Designing a nanobody against YhbY

The target is YhbY, an RNA-binding ribosome assembly protein from Lactobacillaceae: MQLTGKQKRYLRSQANTLSPIFSVGKNGLTQNWVDEIVLALAKRELVKISLQQSADETAKEVADFIEAHSDITVAQTIGRTVVLYLPAKEDKYKKISLDLAKI

The starting nanobody: ELQLVESGGGLVQAGGSLTVSCAASGDVSRILYIGWSRQAPGKERELVAEIWRQGFTEYADTVKGRFTISRDNAKNTLYLQMNSLKPEDTAMYYCAAYVILRDGSAEDHWGQGTQVTVSG

This is the structural model for those sequences.
Amino acid sequence: MQLTGKQKRYLRSQANTLSPIFSVGKNGLTQNWVDEIVLALAKRELVKISLQQSADETAKEVADFIEAHSDITVAQTIGRTVVLYLPAKEDKYKKISLDLAKI
Amino acid sequence: ELQLVESGGGLVQAGGSLTVSCAASGDVSRILYIGWSRQAPGKERELVAEIWRQGFTEYADTVKGRFTISRDNAKNTLYLQMNSLKPEDTAMYYCAAYVILRDGSAEDHWGQGTQVTVSG
């Protein structure tokens, strides 16, 4: 999914208040882990993940893996966090995606 | 098949404390997150607190600092400790889990609820 610069700035502003709900640790990256993130995004549209100190990967490597194994858009990588966006398919969960459509 | 049974509701005075419990049985291995929602008469059901598989927690702003979610994985039991209760916390409290299905999709499973009444 292609996002404009204005849309990315909006997602980053919305992500500033989020706490992580997923982490990357010593177990690394798997398709199953990405699939669970997709399921979370189906209700949230925007989530933040963190890299534990035990993780061998960089934030860029995590972001590249997620984009290669899903339809998720990486909205931001900063320090040891990655912000992920996926528009919800069910109308009752569309919130951020509706905001983005106005921008 | 997953089953969720809430307990521990009751009548409590404003400023008091109460713990509600949710016993999970069946296939608990597929729960992505589990938490509490509440519904007051005439209002929509609202999220209160949830805990994710990896241990991250989230709270509604209205309960932050007063309520604590926790779980005991050995007993497959979820808890909500409610402190500094207010009359506006009066509601039916539901346990809910977001469960991964065999086809890779997910759906919510709900318990029957437990009533919490806070008298002023």
């Amino acid at each position: 999914m292609q996002l404009t610069g204005k849309q990315k700035r909006y997602l980053r502003s919305q992500a500033n208040t989020l706490s992580p709900i997923f982490s990357v640790g010593k177990n690394g990256l798997t398709q199953n882990w990405v699939d669970e993130i997709v399921l979370a995004l189906a209700k949230r549209e925007l989530v933040k993940i963190s890299l534990q100190q035990s993780a061998d990967e960089t934030a860029k490597e995590v972001a590249d893996f997620i984009e290669a194994h899903s339809d998720i858009t990486v909205a931001q990588t900063i320090g040891r966090t990655v912000v992920l966006y996926l528009p919800a398919k069910e109308d009752k969960y569309k919130k951020i995606s509706l905001d983005l459509a106005k921008i | 098949e997953l089953q969720l049974v809430e307990s521990g509701g009751g009548l409590v005075q404003a400023g008091g404390s109460l713990t509600v419990s949710c016993a999970a049985s069946g296939d608990v291995s597929r729960i992505l997150y589990i938490g509490w929602s509440r519904q007051a008469p005439g209002k929509e059901r609202e999220l209160v607190a949830e805990i994710w598989r990896q241990g991250f927690t989230e709270y509604a702003d209205t309960v932050k600092g007063r309520f604590t979610i926790s779980r005991d994985n050995a007993k497959n039991t979820l808890y909500l400790q409610m402190n500094s209760l207010k009359p506006e916390d009066t509601a039916m409290y539901y346990c809910a889990a977001y469960v991964i299905l065999r086809d890779g999709s997910a759906e919510d499973h709900w318990g029957q609820g437990t009533q919490v009444t806070v008298s002023g």

The site combines a target loop (Ser19 to Ile21), a strand (Phe22, Ser23) and helical residues including Trp33, Glu36, Leu39, Ala40, Lys43 and Arg44. The binder's CDR2 spans loop, strand and helix, with CDR1 alongside and CDR3 against the helix. Numbering runs sequentially along each chain rather than following an antibody scheme.

Every structure and effect described here comes from a prediction, and binding has not been measured. Each variant mutates the incumbent, the best binder design so far.

1. What happens on mutating phenylalanine 56 to asparagine, removing a ring that lies against target Pro20, Ile21, Phe22 and Ser23? Result: The variant outperforms the start in silico and becomes the incumbent. Asn56 still touches Pro20 and Ile21, and hydrogen-bonds to the Pro20 backbone and Ser23. These bonds probably outweigh two losses: binder Leu32 leaves Phe22, and binder Gln54 gives up its bond to the Ser23 side chain.

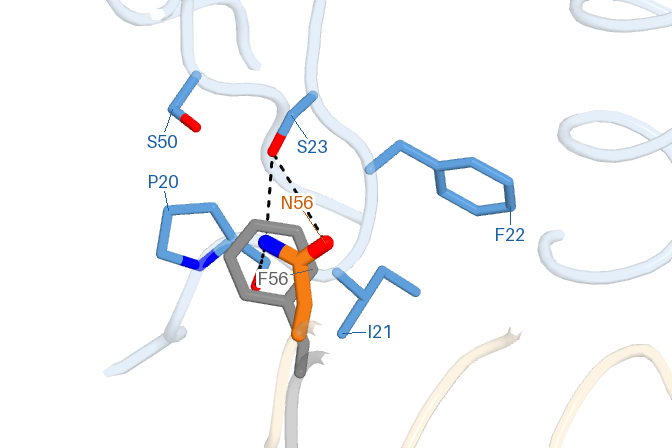
Phenylalanine 56 (gray, old) to asparagine (orange, new), with target Pro20, Ile21, Phe22 and Ser23 in blue. Each close-up shows one of several predicted models, with close polar atoms joined by dashes; the text counts only contacts that most of the models share.

2. Binder Gln54 hydrogen-bonds to the target's Ser23 backbone and Trp33. What does mutating glutamine 54 to tryptophan do? Result: Predicted binding is much weaker. The ring rests on target Phe22 and Glu36 but makes neither bond, and binder Asn56 loses its bond to Ser23. Packing seems a poor substitute for this polar network.

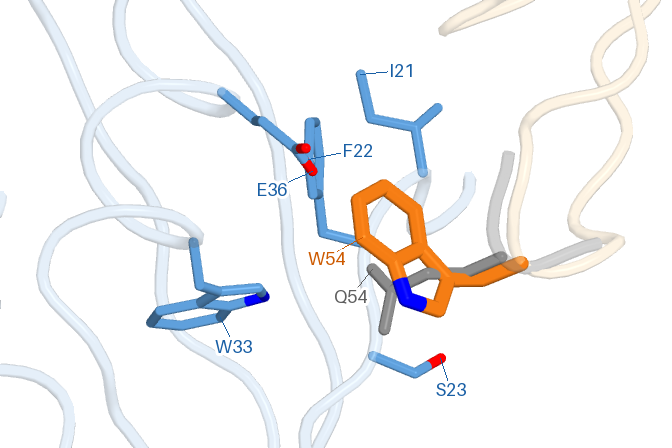
Glutamine 54 to tryptophan, with target Phe22, Ser23, Trp33 and Glu36.

3. Binder Tyr33 hydrogen-bonds to target Lys43, and binder Glu50 forms a salt bridge with target Arg44. How do tyrosine 33 to lysine and glutamate 50 to aspartate fare together? Result: The pair underperforms badly in silico, with no reliable placement on the target. Lysine may be repelled by this positive patch, or aspartate may be too short to reach it.

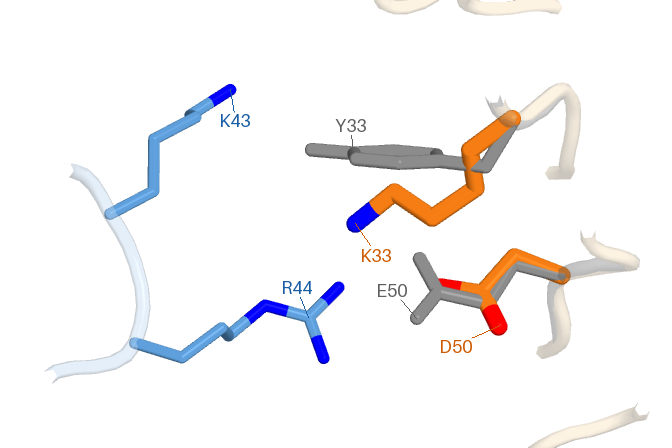
Tyrosine 33 to lysine and glutamate 50 to aspartate, overlaid on the earlier pose beside target Lys43 and Arg44.

4. What about glutamine 54 to aspartate, replacing the amide bonded to target Ser23 and Trp33? Result: Predicted binding is far weaker, and the pose is uncertain. Aspartate is shorter and its side chain cannot donate a hydrogen bond, so it may fail to link the two partners.

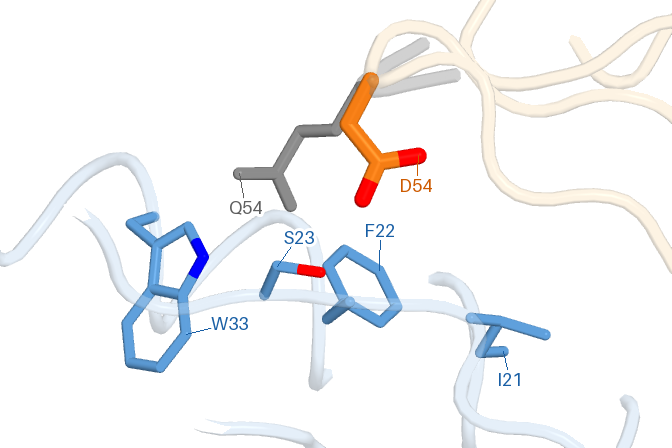
Glutamine 54 to aspartate, overlaid on the earlier pose beside target Phe22, Ser23 and Trp33.

5. With the same bonds to target Ser23 and Trp33 in place, how does glutamine 54 to leucine compare? Result: It greatly underperforms in silico, yielding no dependable complex. Leucine is close to glutamine in size, which suggests that the polar tip matters.

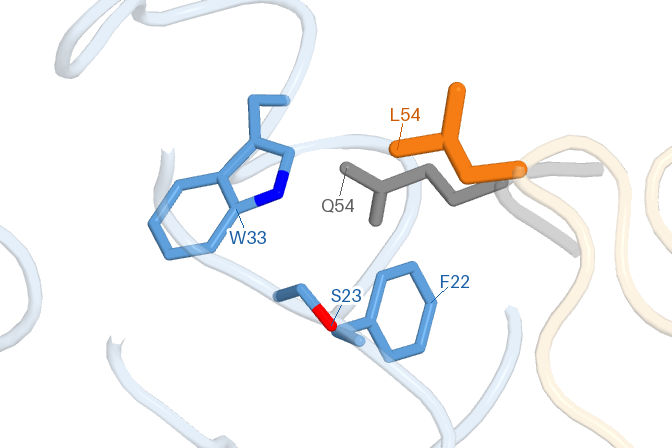
Glutamine 54 to leucine, overlaid on the earlier pose beside target Phe22, Ser23 and Trp33.

6. In CDR3, Ile100 rests against target Glu36 and Leu39. What follows from isoleucine 100 to tyrosine? Result: Predicted binding is much weaker, and the nanobody cannot be placed with confidence. The longer aromatic side chain may not fit against the helix.

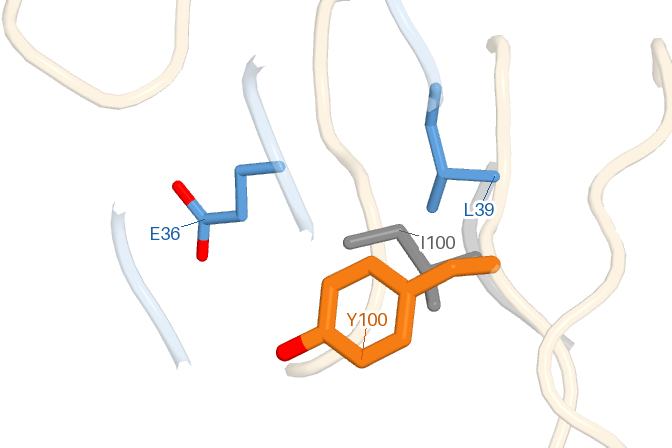
Isoleucine 100 to tyrosine, with target Glu36 and Leu39.

7. Binder Tyr98 lies against target Leu39 and Lys43 and hydrogen-bonds to the Leu39 backbone, while binder Asp108 forms a salt bridge with Lys43. What do tyrosine 98 to phenylalanine and aspartate 108 to asparagine do together? Result: The variant underperforms by a wide margin in silico, and its pose is unresolved. The missing hydroxyl, the missing charge or both could be responsible.

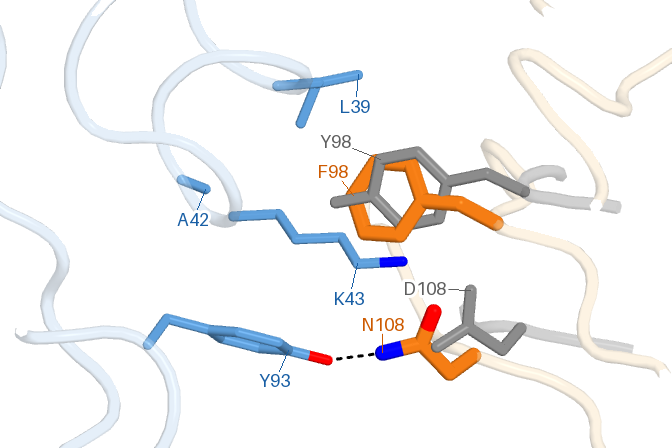
Tyrosine 98 to phenylalanine and aspartate 108 to asparagine, with target Leu39, Ala42, Lys43 and Tyr93.

8. Thr57 in CDR2 only grazes target Ser19 and Pro20. What is the effect of threonine 57 to aspartate? Result: Predicted binding is far weaker, with no trustworthy pose. Such light contacts do not explain the loss.

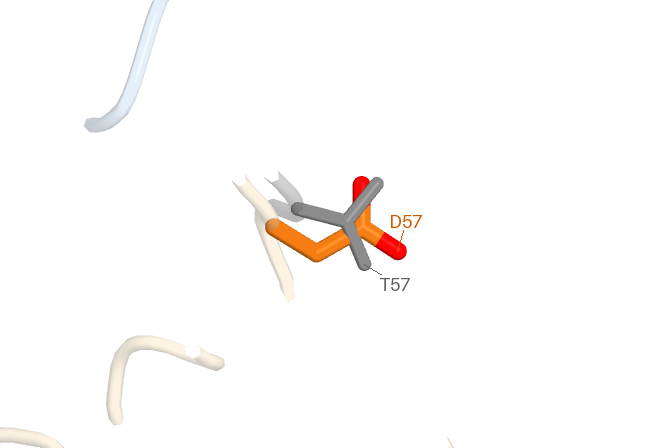
Threonine 57 to aspartate, with no target residue near enough to draw.

9. Glu58 in CDR2 touches target Ile21 and forms a salt bridge with target Arg44. How does glutamate 58 to valine fare? Result: Predicted binding is stronger, and the mutation is carried forward. Val58 only brushes target Ser19 and Ile21, but Arg44 gains a hydrogen bond from binder Tyr33 and contact with binder Trp52, while binder Arg53 settles against target Glu36. The bridge may be dispensable because binder Glu50 already pairs with Arg44.

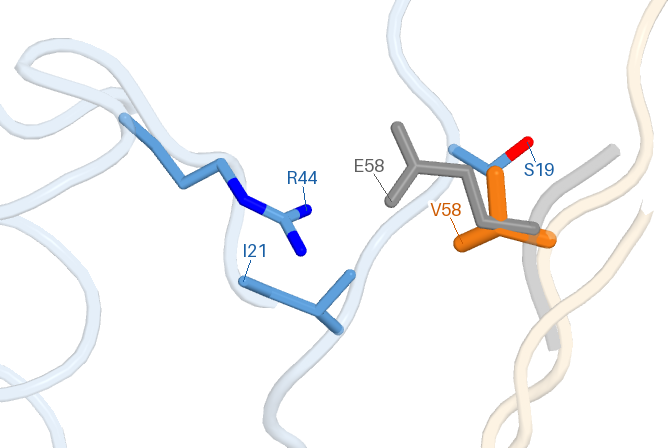
Glutamate 58 to valine, with target Ser19, Ile21 and Arg44.

10. Leu32 in CDR1 contacts target Phe22 and Glu36, and binder Asp108 pairs with target Lys43. What comes of leucine 32 to valine with aspartate 108 to glutamate? Result: This variant underperforms heavily in silico and has no reliable pose. Both mutations preserve chemical character, so reach or shape probably matters at one or both positions.

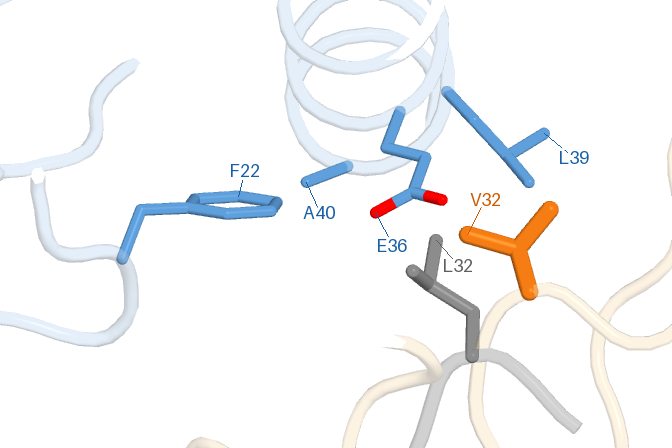
Leucine 32 to valine, with target Phe22, Glu36, Leu39 and Ala40.

11. Binder Tyr33 now hydrogen-bonds to target Lys43 and Arg44 and leans on the latter, while binder Thr57 skims target Ser19. How do tyrosine 33 to methionine and threonine 57 to leucine compare? Result: The pair outperforms the incumbent in silico and replaces it. Met33 makes only faint contact with Arg44, as does Leu57 with Ser19, and binder Trp52 leaves Arg44. The contacts do not explain the gain, and neither mutation can be credited alone.

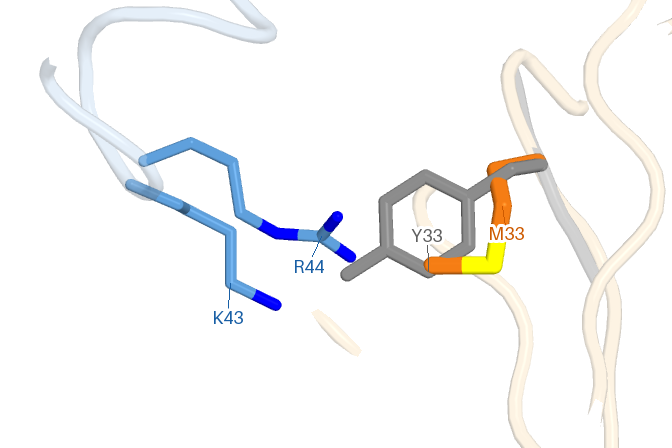
Tyrosine 33 to methionine, with target Lys43 and Arg44.

12. Trp52 in CDR2 covers target Ile21, Phe22 and Ala40. What does tryptophan 52 to phenylalanine do? Result: Predicted binding is much weaker, and the placement is doubtful. The smaller ring probably cannot fill this hydrophobic patch as well.

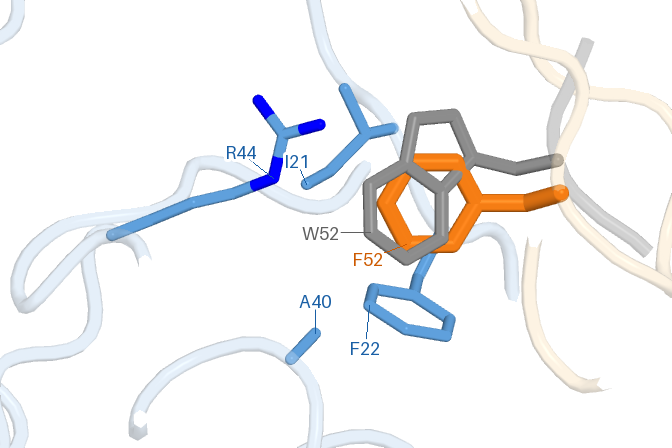
Tryptophan 52 to phenylalanine, with target Ile21, Phe22, Ala40 and Arg44.

13. Binder Leu57 just reaches target Ser19. What happens with leucine 57 to arginine? Result: Predicted binding is essentially unchanged, so the incumbent stays. Arginine touches Ser19 just as lightly, and its charge may simply face solvent.

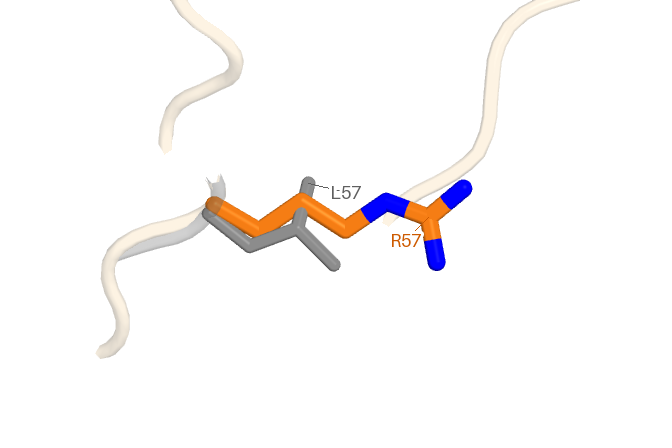
Leucine 57 to arginine, with no target residue near enough to draw.

14. Binder Gln54 now rests on target Phe22 and Ser23, still bonding to the Ser23 backbone and target Trp33. How does glutamine 54 to aspartate fare in this incumbent? Result: It underperforms in silico, though less severely than in variant 4. Asp54 keeps only the backbone bond, consistent with insufficient reach. Binder Asn56 loses contact with Phe22 and binder Ile100 with target Glu36, while binder Asp108 gains a hydrogen bond to target Tyr93.

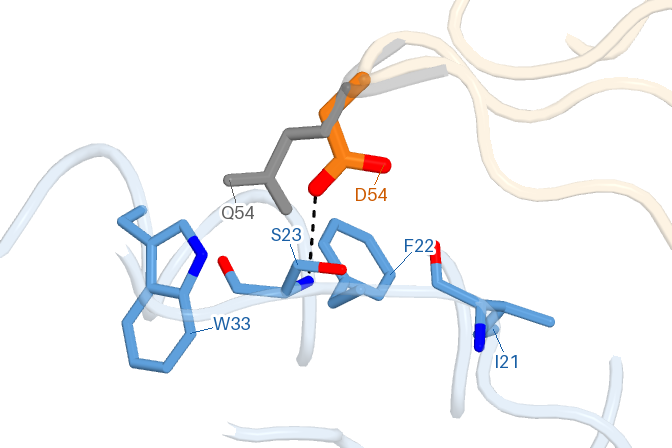
Glutamine 54 to aspartate, with target Ile21, Phe22, Ser23 and Trp33.

15. What about leucine 57 to histidine, at that light contact with target Ser19? Result: Predicted binding is far weaker. His57 has no consistent partner. Binder Leu32 leaves target Phe22 and binder Ile100 leaves target Glu36, though binder Asp108 gains a hydrogen bond to target Tyr93. The effect may be indirect, since local contacts do not explain it.

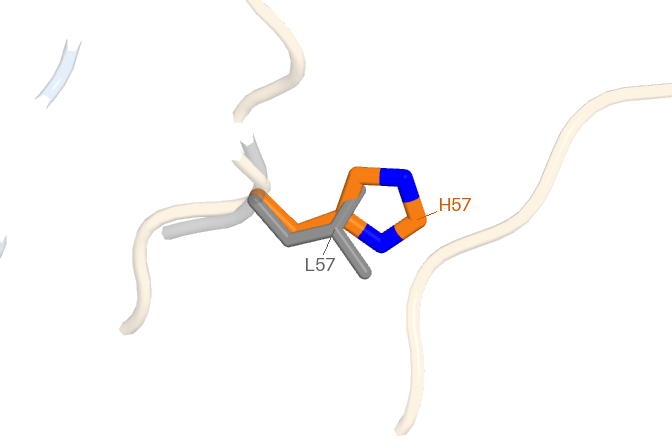
Leucine 57 to histidine, with no target residue near enough to draw.

16. Ala106 in CDR3 sits against target Leu39. What follows from alanine 106 to methionine? Result: The variant greatly underperforms in silico, without a credible pose. There may be room here for little more than a methyl group.

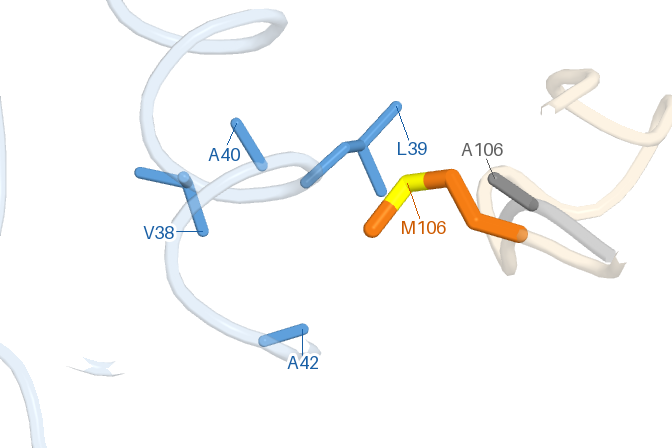
Alanine 106 to methionine, overlaid on the earlier pose beside target Val38, Leu39, Ala40 and Ala42.

17. Binder Leu32 touches target Phe22 and Glu36, and binder Trp52 covers target Ile21, Phe22 and Ala40. What do leucine 32 to asparagine and tryptophan 52 to phenylalanine do together? Result: Predicted binding is much weaker, and the nanobody shifts. Asn32 moves to target Leu39, and Phe52 trades Ile21 for Glu36 and Leu39. Binder Met33 and Glu50 pick up target Lys43, but binder Arg53 loses its salt bridge to Glu36, and binder Gln54 its bond to the target's Ser23 backbone. Variant 12 suggests that the smaller ring could account for much of the loss.

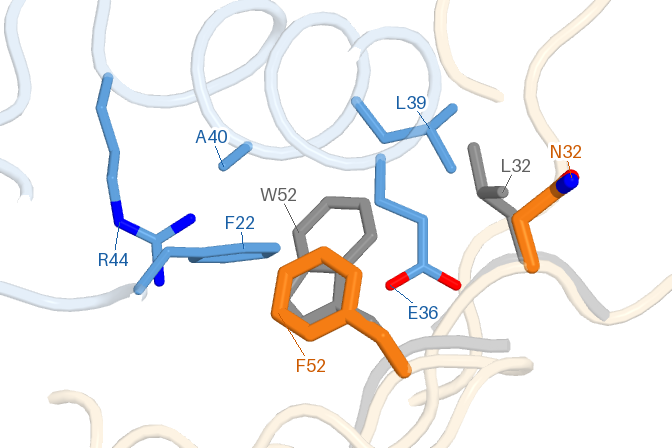
Leucine 32 to asparagine and tryptophan 52 to phenylalanine, with the old binder overlaid on the new pose beside target Phe22, Glu36, Leu39 and Ala40.

The best design is variant 11, which carries phenylalanine 56 to asparagine, glutamate 58 to valine, tyrosine 33 to methionine and threonine 57 to leucine. It far outperforms the start in silico, and its interface is predicted with confidence.

Its sequence: ELQLVESGGGLVQAGGSLTVSCAASGDVSRILMIGWSRQAPGKERELVAEIWRQGNLVYADTVKGRFTISRDNAKNTLYLQMNSLKPEDTAMYYCAAYVILRDGSAEDHWGQGTQVTVSG

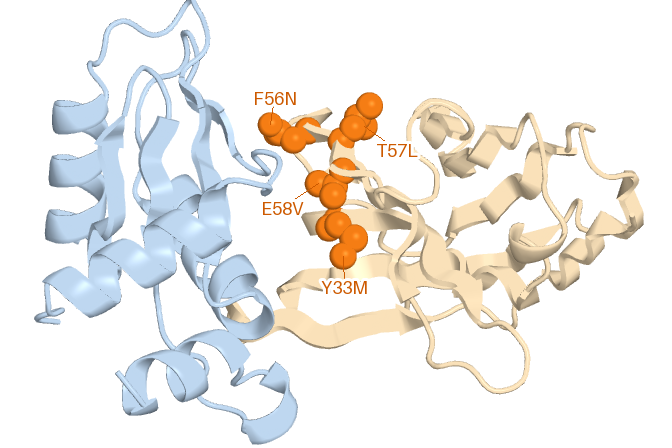
The final complex, with the target pale blue, the binder pale orange and side chains that differ from the start as orange spheres.

The predictions favor a binder with a large aromatic, Trp52, over target Ile21, Phe22 and Ala40, and neutral amides along the target's strand. The longer Gln54 links target Ser23 and Trp33, while the shorter Asn56 also bonds to Ser23. Binder Leu32, Tyr98, Ile100 and the small Ala106 supply packing around target Phe22, Glu36 and Leu39. Complementary charges line the helix, with binder Glu50, Arg53 and Asp108 pairing with target Arg44, Glu36 and Lys43, respectively. At the binder's edge, valine is preferred to glutamate at 58, and Met33 with Leu57 is favored as a pair.

The predictions argue against shrinking binder position 52, replacing glutamine at 54 or adding bulk at 100 and 106. Even conservative paired mutations involving Asp108 and either Leu32 or Tyr98 are disfavored. Position 57 accepts leucine or arginine but fares poorly with aspartate or histidine, so a lightly contacting position is not necessarily free to vary.